Biochemist: The target is the autoproteolytic subunit of translesion error-prone DNA polymerase V from Flavobacterium. Its sequence is: MDIPFFPDGVSAGFPSPADDYCEQTISLDTEVFGNAPFTKFCVRVTGTSMKDAGIDHGDIVVVDKGIEPADHDIAVCVLNGEFTLKRLKVEKDSLWLLPENNQFKPIPIPKDADFEVWGIVTHTLKYHRKRK

The starting design is a 76-residue minibinder: MSLRELVEEARRLLPELPREPPPGRDRLEIYFYDPERSARRGGRLVFLPLAPNYYPLSREAFDVFRRILEAMVRAR

Here is the predicted structure of the unmutated complex.
Amino acid sequence: MDIPFFPDGVSAGFPSPADDYCEQTISLDTEVFGNAPFTKFCVRVTGTSMKDAGIDHGDIVVVDKGIEPADHDIAVCVLNGEFTLKRLKVEKDSLWLLPENNQFKPIPIPKDADFEVWGIVTHTLKYHRKRK
Amino acid sequence: MSLRELVEEARRLLPELPREPPPGRDRLEIYFYDPERSARRGGRLVFLPLAPNYYPLSREAFDVFRRILEAMVRAR
């Protein structure tokens, strides 16, 4: 479903027919998943370990398996058979999983750990109205 | 094996868990893109839900989940 969209507020300073405005649309599927949803999955998060990165209880994150993990990325990982959502801290000789909440502790990743990055978070979808 | 069949196999391997995670853990509900169903729905994106993450997966279950991601990327 396409939604009307003003692509450039500065360019919209001149009068134009109303139909021209309606011809410019945004597809949320395209904006969030692009042309290649095959590398992406979604995760609904229950919990607070990433709250200071703006990921709250009930949010949905979009995760892209096609992105090469890098320092400071927020990632969905598997550590010893358990999925987790954390920020990556990549140093020359060490790797850490950092929560974004001071009530949780950083997790060092040993070289011999059963660890895998499943994908990098690109978007968080938030519902701002009070639930129930 | 289709993505749907892989998801069903993964669910069979998961133990029954309480709805609430233990204190101090997050629960992650994963939704995998299903290209076959999405193509049949005229471009609507269809995602299949999968299980929570607050317990270690068996090796068998983990391998099925890995196969789900691989199938998701390769399916058309």

Where does it sit on the target?

Structural biologist: Along the edge of the target strand containing C42 and R44, and over a neighboring hydrophobic surface that includes F83 and W118. The binder's first strand pairs with that edge, and its third helix lies across the aromatic residues. Every structure and binding verdict here is computed, not measured.

Biochemist: After S2T, does the binder attach better than before?

Structural biologist: No, it is predicted to attach about as before. Neither serine nor threonine at this binder loop position makes steady contact with the target. Elsewhere, binder L57 gains packing against target F83 without evident benefit. The starting design remains the incumbent, the one each variant is built from until another beats it.

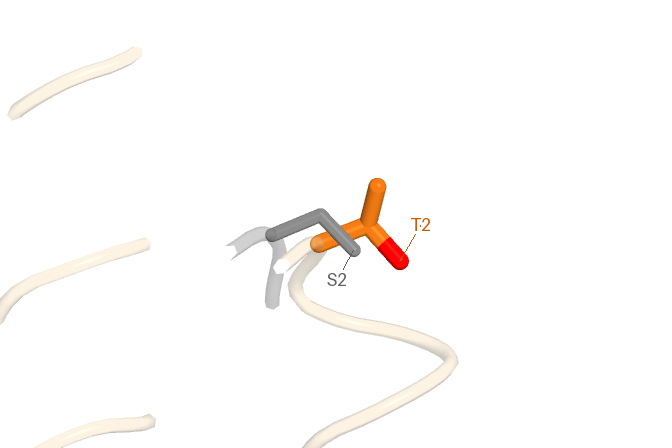
Binder mutation S2T, with the old side chain gray and the new one orange; target residues, blue in close-ups, are too distant to appear here. Here and below, any dashes link polar atoms that lie close in one sampled model; the text goes by what most predictions agree on, which may be fewer bonds.

Biochemist: Would R25S/Y31W/F47N be a stronger or a weaker candidate?

Structural biologist: Much weaker, the prediction suggests, with no reliable bound arrangement. In the incumbent, binder R25 forms a salt bridge with target E82, binder Y31 pairs with and rests against target C42, and binder F47 covers target F33 and C42. Lost charge, added bulk or lost aromatic packing could each be responsible.

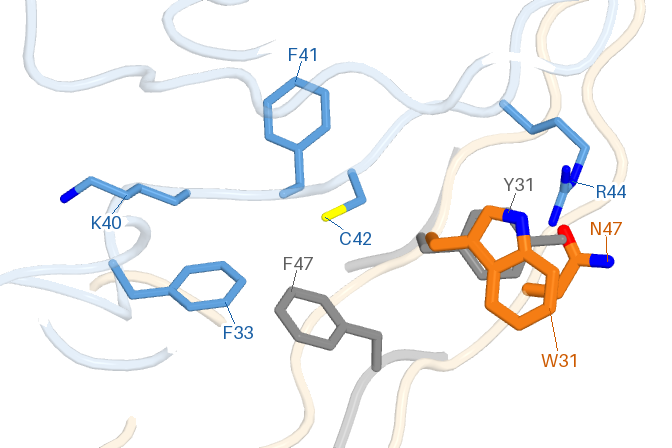
Binder mutations Y31W/F47N with target F33, F41, C42 and R44.

Biochemist: Is L28H likely to strengthen binding?

Structural biologist: No, it is predicted to weaken it greatly. L28, on the binder's first strand, nestles among target V43, V45, F83, T84 and L85. Histidine's polar ring probably suits that largely hydrophobic pocket poorly, though the variant's placement is too uncertain to show how.

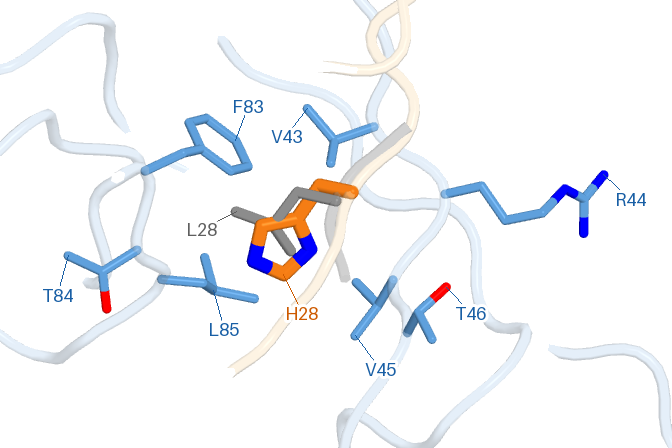
Binder mutation L28H with target V43, V45, F83 and L85.

Biochemist: Does R27V/E29D/M72L make the binder attach better?

Structural biologist: No, it is modelled as attaching less well, with no dependable pose. In the incumbent, binder R27 and E29 make backbone hydrogen bonds with target T46 and R44, respectively, and binder M72 leans on target F41. Aspartate is a poor strand former and might loosen the pairing, but its effect isn't isolated.

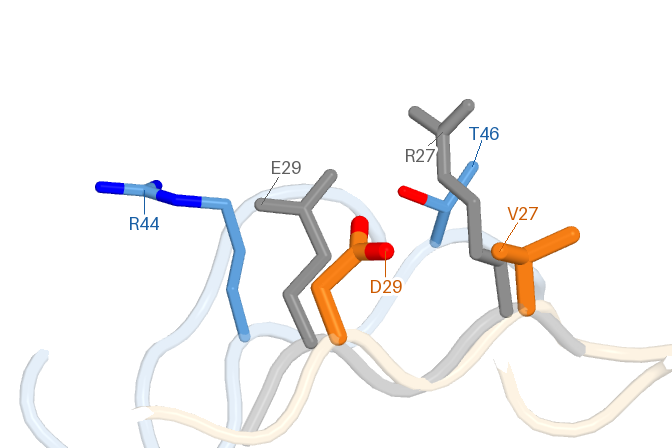
Binder mutations R27V/E29D with target R44 and T46.

Biochemist: Is L28W a stronger or a weaker candidate?

Structural biologist: Far weaker, by prediction, and it cannot be placed with confidence. Tryptophan is hydrophobic but probably too large for the space leucine fills between target V43, V45 and F83.

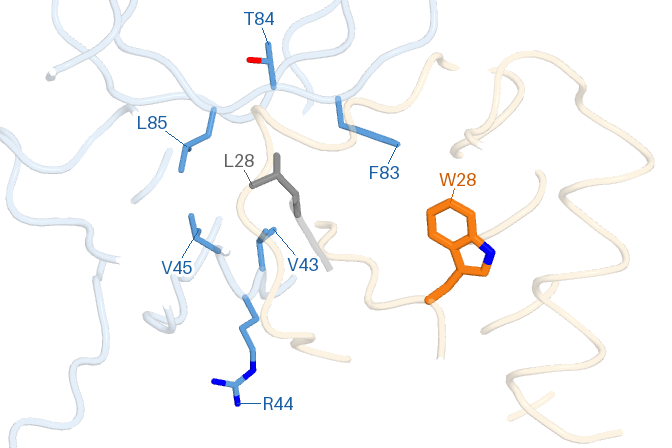
Binder mutation L28W, laid onto the incumbent's pose, with target V43, V45, F83 and L85.

Biochemist: Is L28P/Y31N/R66H likely to improve binding?

Structural biologist: No, computed binding falls sharply, and no trustworthy pose emerges. Proline replaces the pocket leucine and tends to disrupt strands. The other mutations remove the ring lying on target C42 and the arginine paired with target E116, so there are several plausible causes.

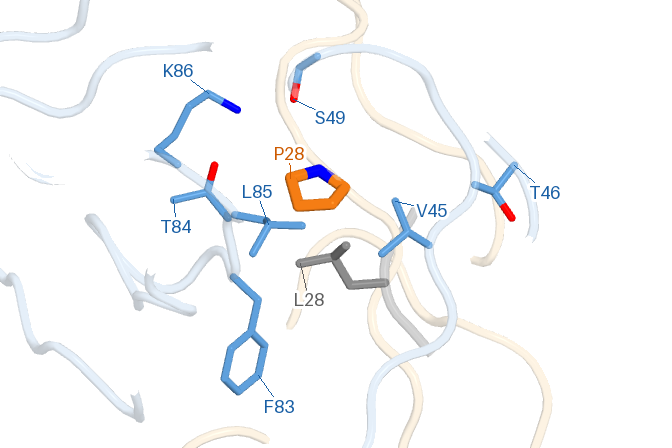
Binder mutation L28P, overlaid on the incumbent's pose, with target V45, T46, F83 and L85.

Biochemist: With R27N/R59Q/F65Y, does the binder hold on better?

Structural biologist: No, it is expected to hold less well. Binder N27 keeps the backbone bond to target T46 but loses the packing there. Neutral Q59 in the binder gives up the salt bridge to target D114, barely reaching it. Binder Y65 meets target F83 and W118 as phenylalanine does. The lost contacts could matter, as could a hydroxyl in that nonpolar patch.

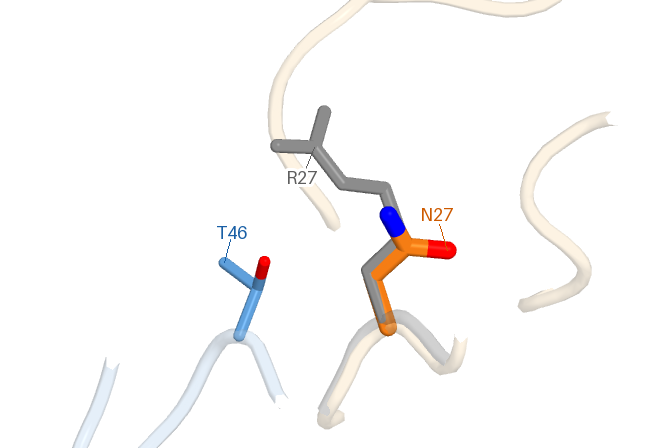
Binder mutation R27N with target T46.

Biochemist: Would P35V/Y54N/L57W be stronger or weaker?

Structural biologist: Weaker, in the prediction. Binder V35 gains packing on target F38, and binder P56 on target E82, while position 54 stays marginal. Binder W57 lies against target F83, but its backbone bond to target G81 is gone, and binder F65 loses contact with F83. The tryptophan may displace more useful interactions than it adds.

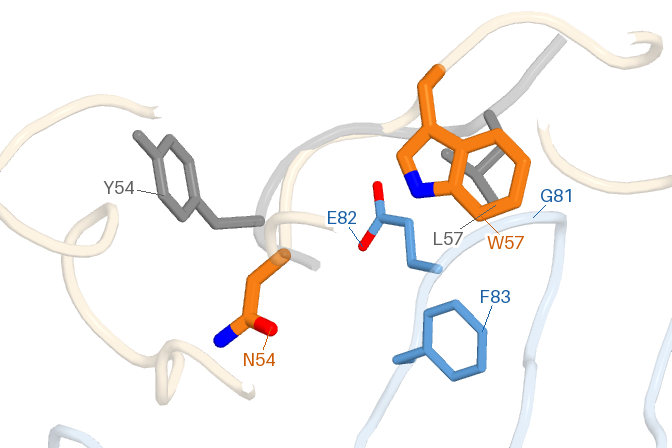
Binder mutations Y54N/L57W with target G81, E82 and F83.

Biochemist: Is L28R likely to tighten binding?

Structural biologist: No, it is predicted to bind far more weakly, with no convincing placement. Taking leucine's place among target V43, V45 and L85 would presumably mean burying a charge, which is costly.

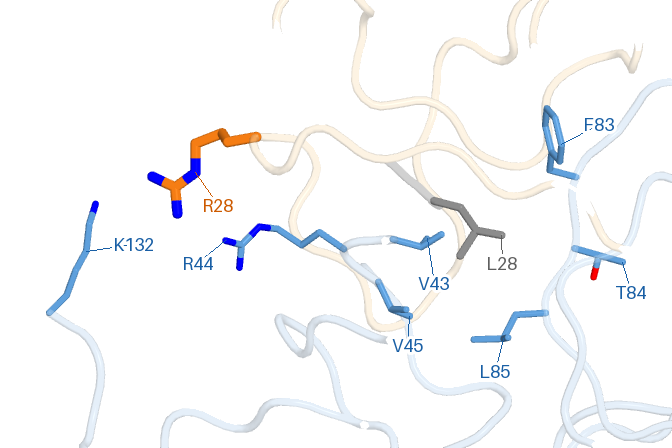
Binder mutation L28R, superimposed on the incumbent's pose, with target V43, V45, F83 and L85.

Biochemist: After F65M, does the binder attach better?

Structural biologist: Yes, it is predicted to attach better, and this variant becomes the incumbent. Methionine in the third helix keeps the contacts with target F83 and W118, while binder P52 and L57 now also settle against F83. A flexible side chain may let its neighbors fit more closely than a rigid ring does.

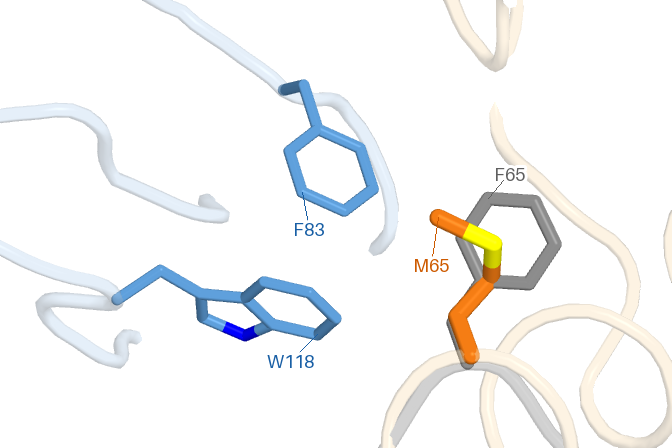
Binder mutation F65M with target F83 and W118.

Biochemist: Would adding L28Q/Y33R/R66M give a stronger or a weaker candidate?

Structural biologist: A much weaker one, as modelled, and its pose is unresolved. It puts a polar amide at the pocket position, removes the binder ring resting on target P37 and F38, and drops the charge that pairs with target E116. Any of these could contribute.

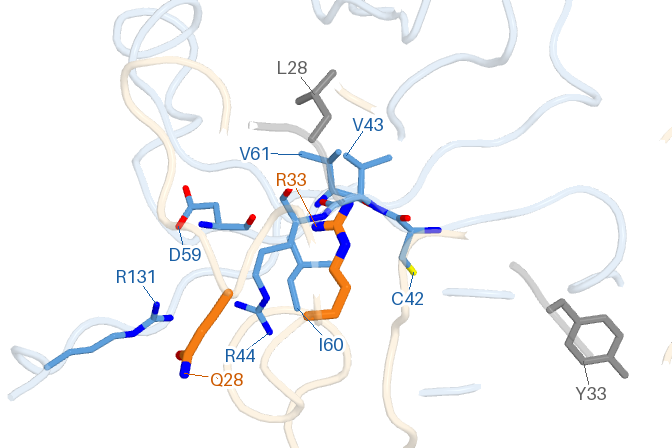
Binder mutations L28Q/Y33R, laid onto the incumbent's pose, with target C42, V43, R44, D59, I60 and V61.

Biochemist: Is G24F/R27S/L28M likely to strengthen binding?

Structural biologist: No, a large loss is predicted, with no reliable pose to inspect. In the incumbent, binder G24 only grazes target F104, binder R27 pairs with target T46, and L28 fills the pocket. Even methionine may fit that pocket poorly, but replacing the loop glycine or the arginine could also explain the loss.

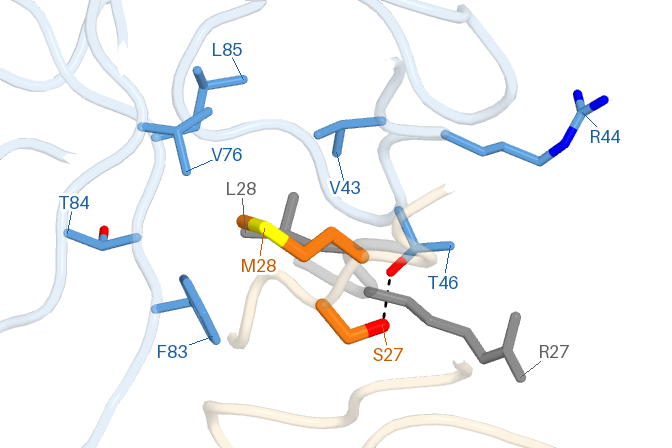
Binder mutations R27S/L28M with target V43, T46, F83 and L85.

Biochemist: Does M72S help the binder attach?

Structural biologist: Yes, computed binding improves, so the incumbent now carries F65M/M72S. With F65M in place, binder M72 only brushes target F38 and K40. Serine scarcely reaches F38, but neighboring binder V73 gains contact with target T39. Trimming an underused side chain may let the end of the helix settle.

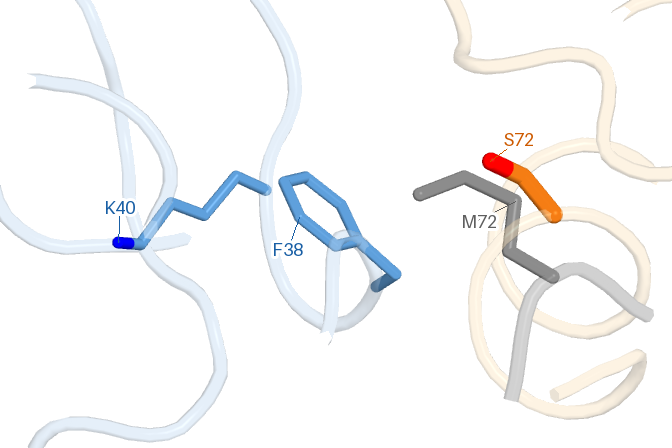
Binder mutation M72S with target F38 and K40.

Biochemist: Would Y54A be stronger or weaker?

Structural biologist: Weaker, according to the prediction. Tyrosine and alanine in this binder loop both just skim target E82, and binder P56 gains packing there. The contacts don't explain the loss.

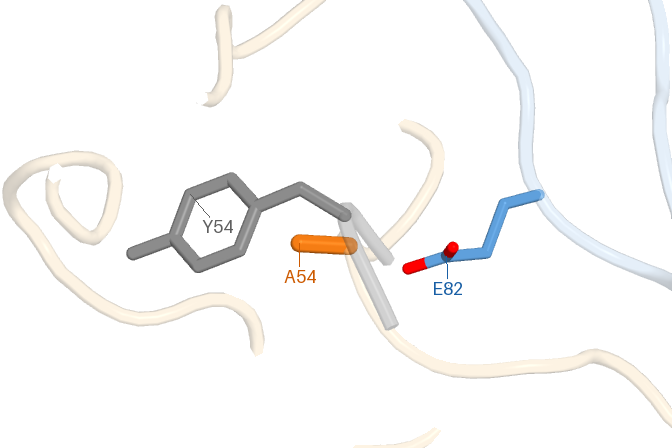
Binder mutation Y54A with target E82.

Biochemist: Is L69P likely to improve binding?

Structural biologist: No, it is expected to weaken it. Binder L69 sits against target F41, K65 and W118. Proline keeps K65 and W118 but loses F41, and binder V73 comes away from target T39. Lacking a backbone amide hydrogen, proline probably distorts the helix.

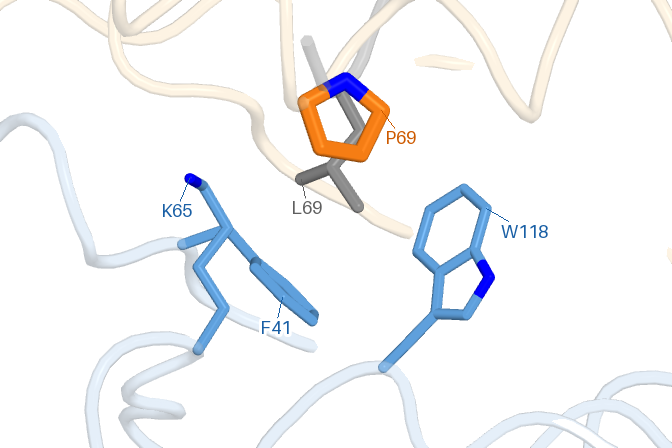
Binder mutation L69P with target F41, K65 and W118.

Biochemist: After R27K, does the binder attach better?

Structural biologist: No, it is predicted to attach less well. Lysine keeps the positive charge and the backbone bond to target T46, and adds packing on T46 that arginine lacks in this incumbent. Nothing in those contacts accounts for the decline.

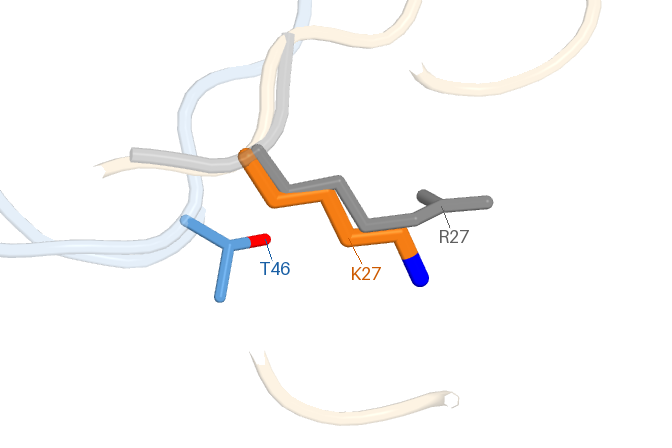
Binder mutation R27K with target T46.

Biochemist: Would F62M/L69Y/V73S be a stronger or a weaker candidate?

Structural biologist: Far stronger, by prediction, and it becomes the incumbent. All three mutations lie in the binder's third helix. M62 keeps phenylalanine's contact with target V78 and also reaches G81 and F83. Binder Y69 loses target F41, stays against K65 and W118, and adds a hydrogen bond to the W118 backbone. Binder S73 trades valine's packing on target F38, T39 and K65 for a hydrogen bond to K65.

Elsewhere, binder R66 gains a salt bridge to target D114, and binder P56 and A75 meet target E82 and F38, respectively. Adaptable packing and well-placed hydroxyls plausibly help, but no single mutation can take the credit.

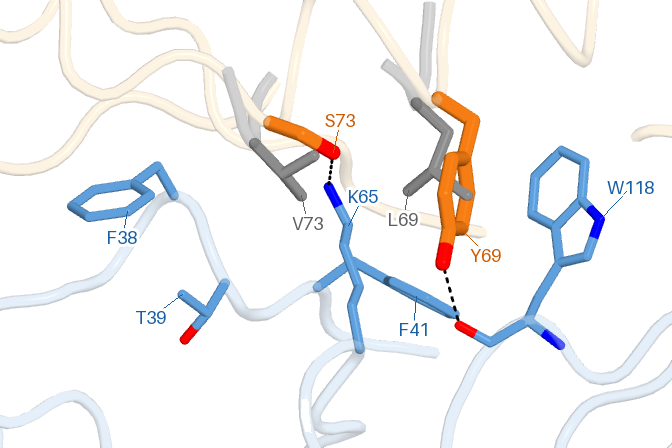
Binder mutations L69Y/V73S with target F38, T39, F41, K65 and W118.

Biochemist: Which design comes out best overall?

Structural biologist: The one carrying F62M/F65M/L69Y/M72S/V73S, which has a confidently modelled interface and is predicted to bind far better than the start. Its sequence is: MSLRELVEEARRLLPELPREPPPGRDRLEIYFYDPERSARRGGRLVFLPLAPNYYPLSREAMDVMRRIYEASSRAR

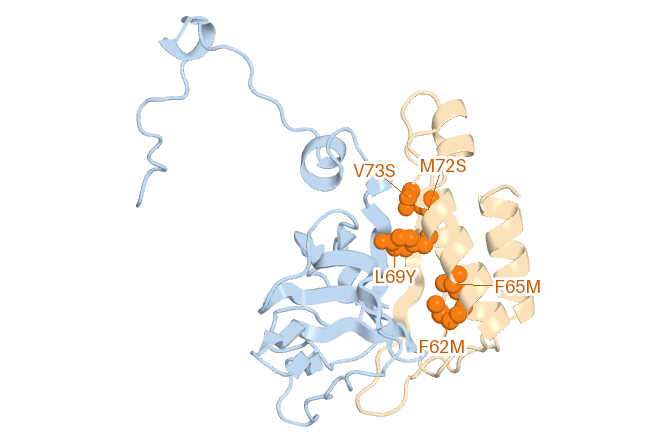
The whole final complex, with the target pale blue, the binder pale orange and side chains that differ from the start as orange spheres.

Biochemist: So what does this target want from a binder?

Structural biologist: The predictions favor a strand whose backbone, at binder positions 27, 29 and 31, pairs with target T46, R44 and C42, with leucine at binder 28 filling the hydrophobic pocket. Histidine, tryptophan and arginine there each bring a large predicted loss; proline, glutamine and methionine appear only in combinations, all very unfavorable. Around the strand, the best design retains binder Y31, Y33 and F47 for aromatic packing, R25 and R66 opposite acidic target residues, and the backbone bond from binder L57 to target G81, though none is tested alone.

The predicted gains come from the binder's third helix: flexible, hydrophobic methionine at 65 against target F83 and W118, a small serine at binder 72, and, as a set, methionine at 62 with hydrogen-bonding tyrosine at 69 and serine at 73. The predictions disfavor proline at binder 69, and they prefer arginine to lysine at 27 and tyrosine to alanine at 54, so even conservative or peripheral mutations call for caution.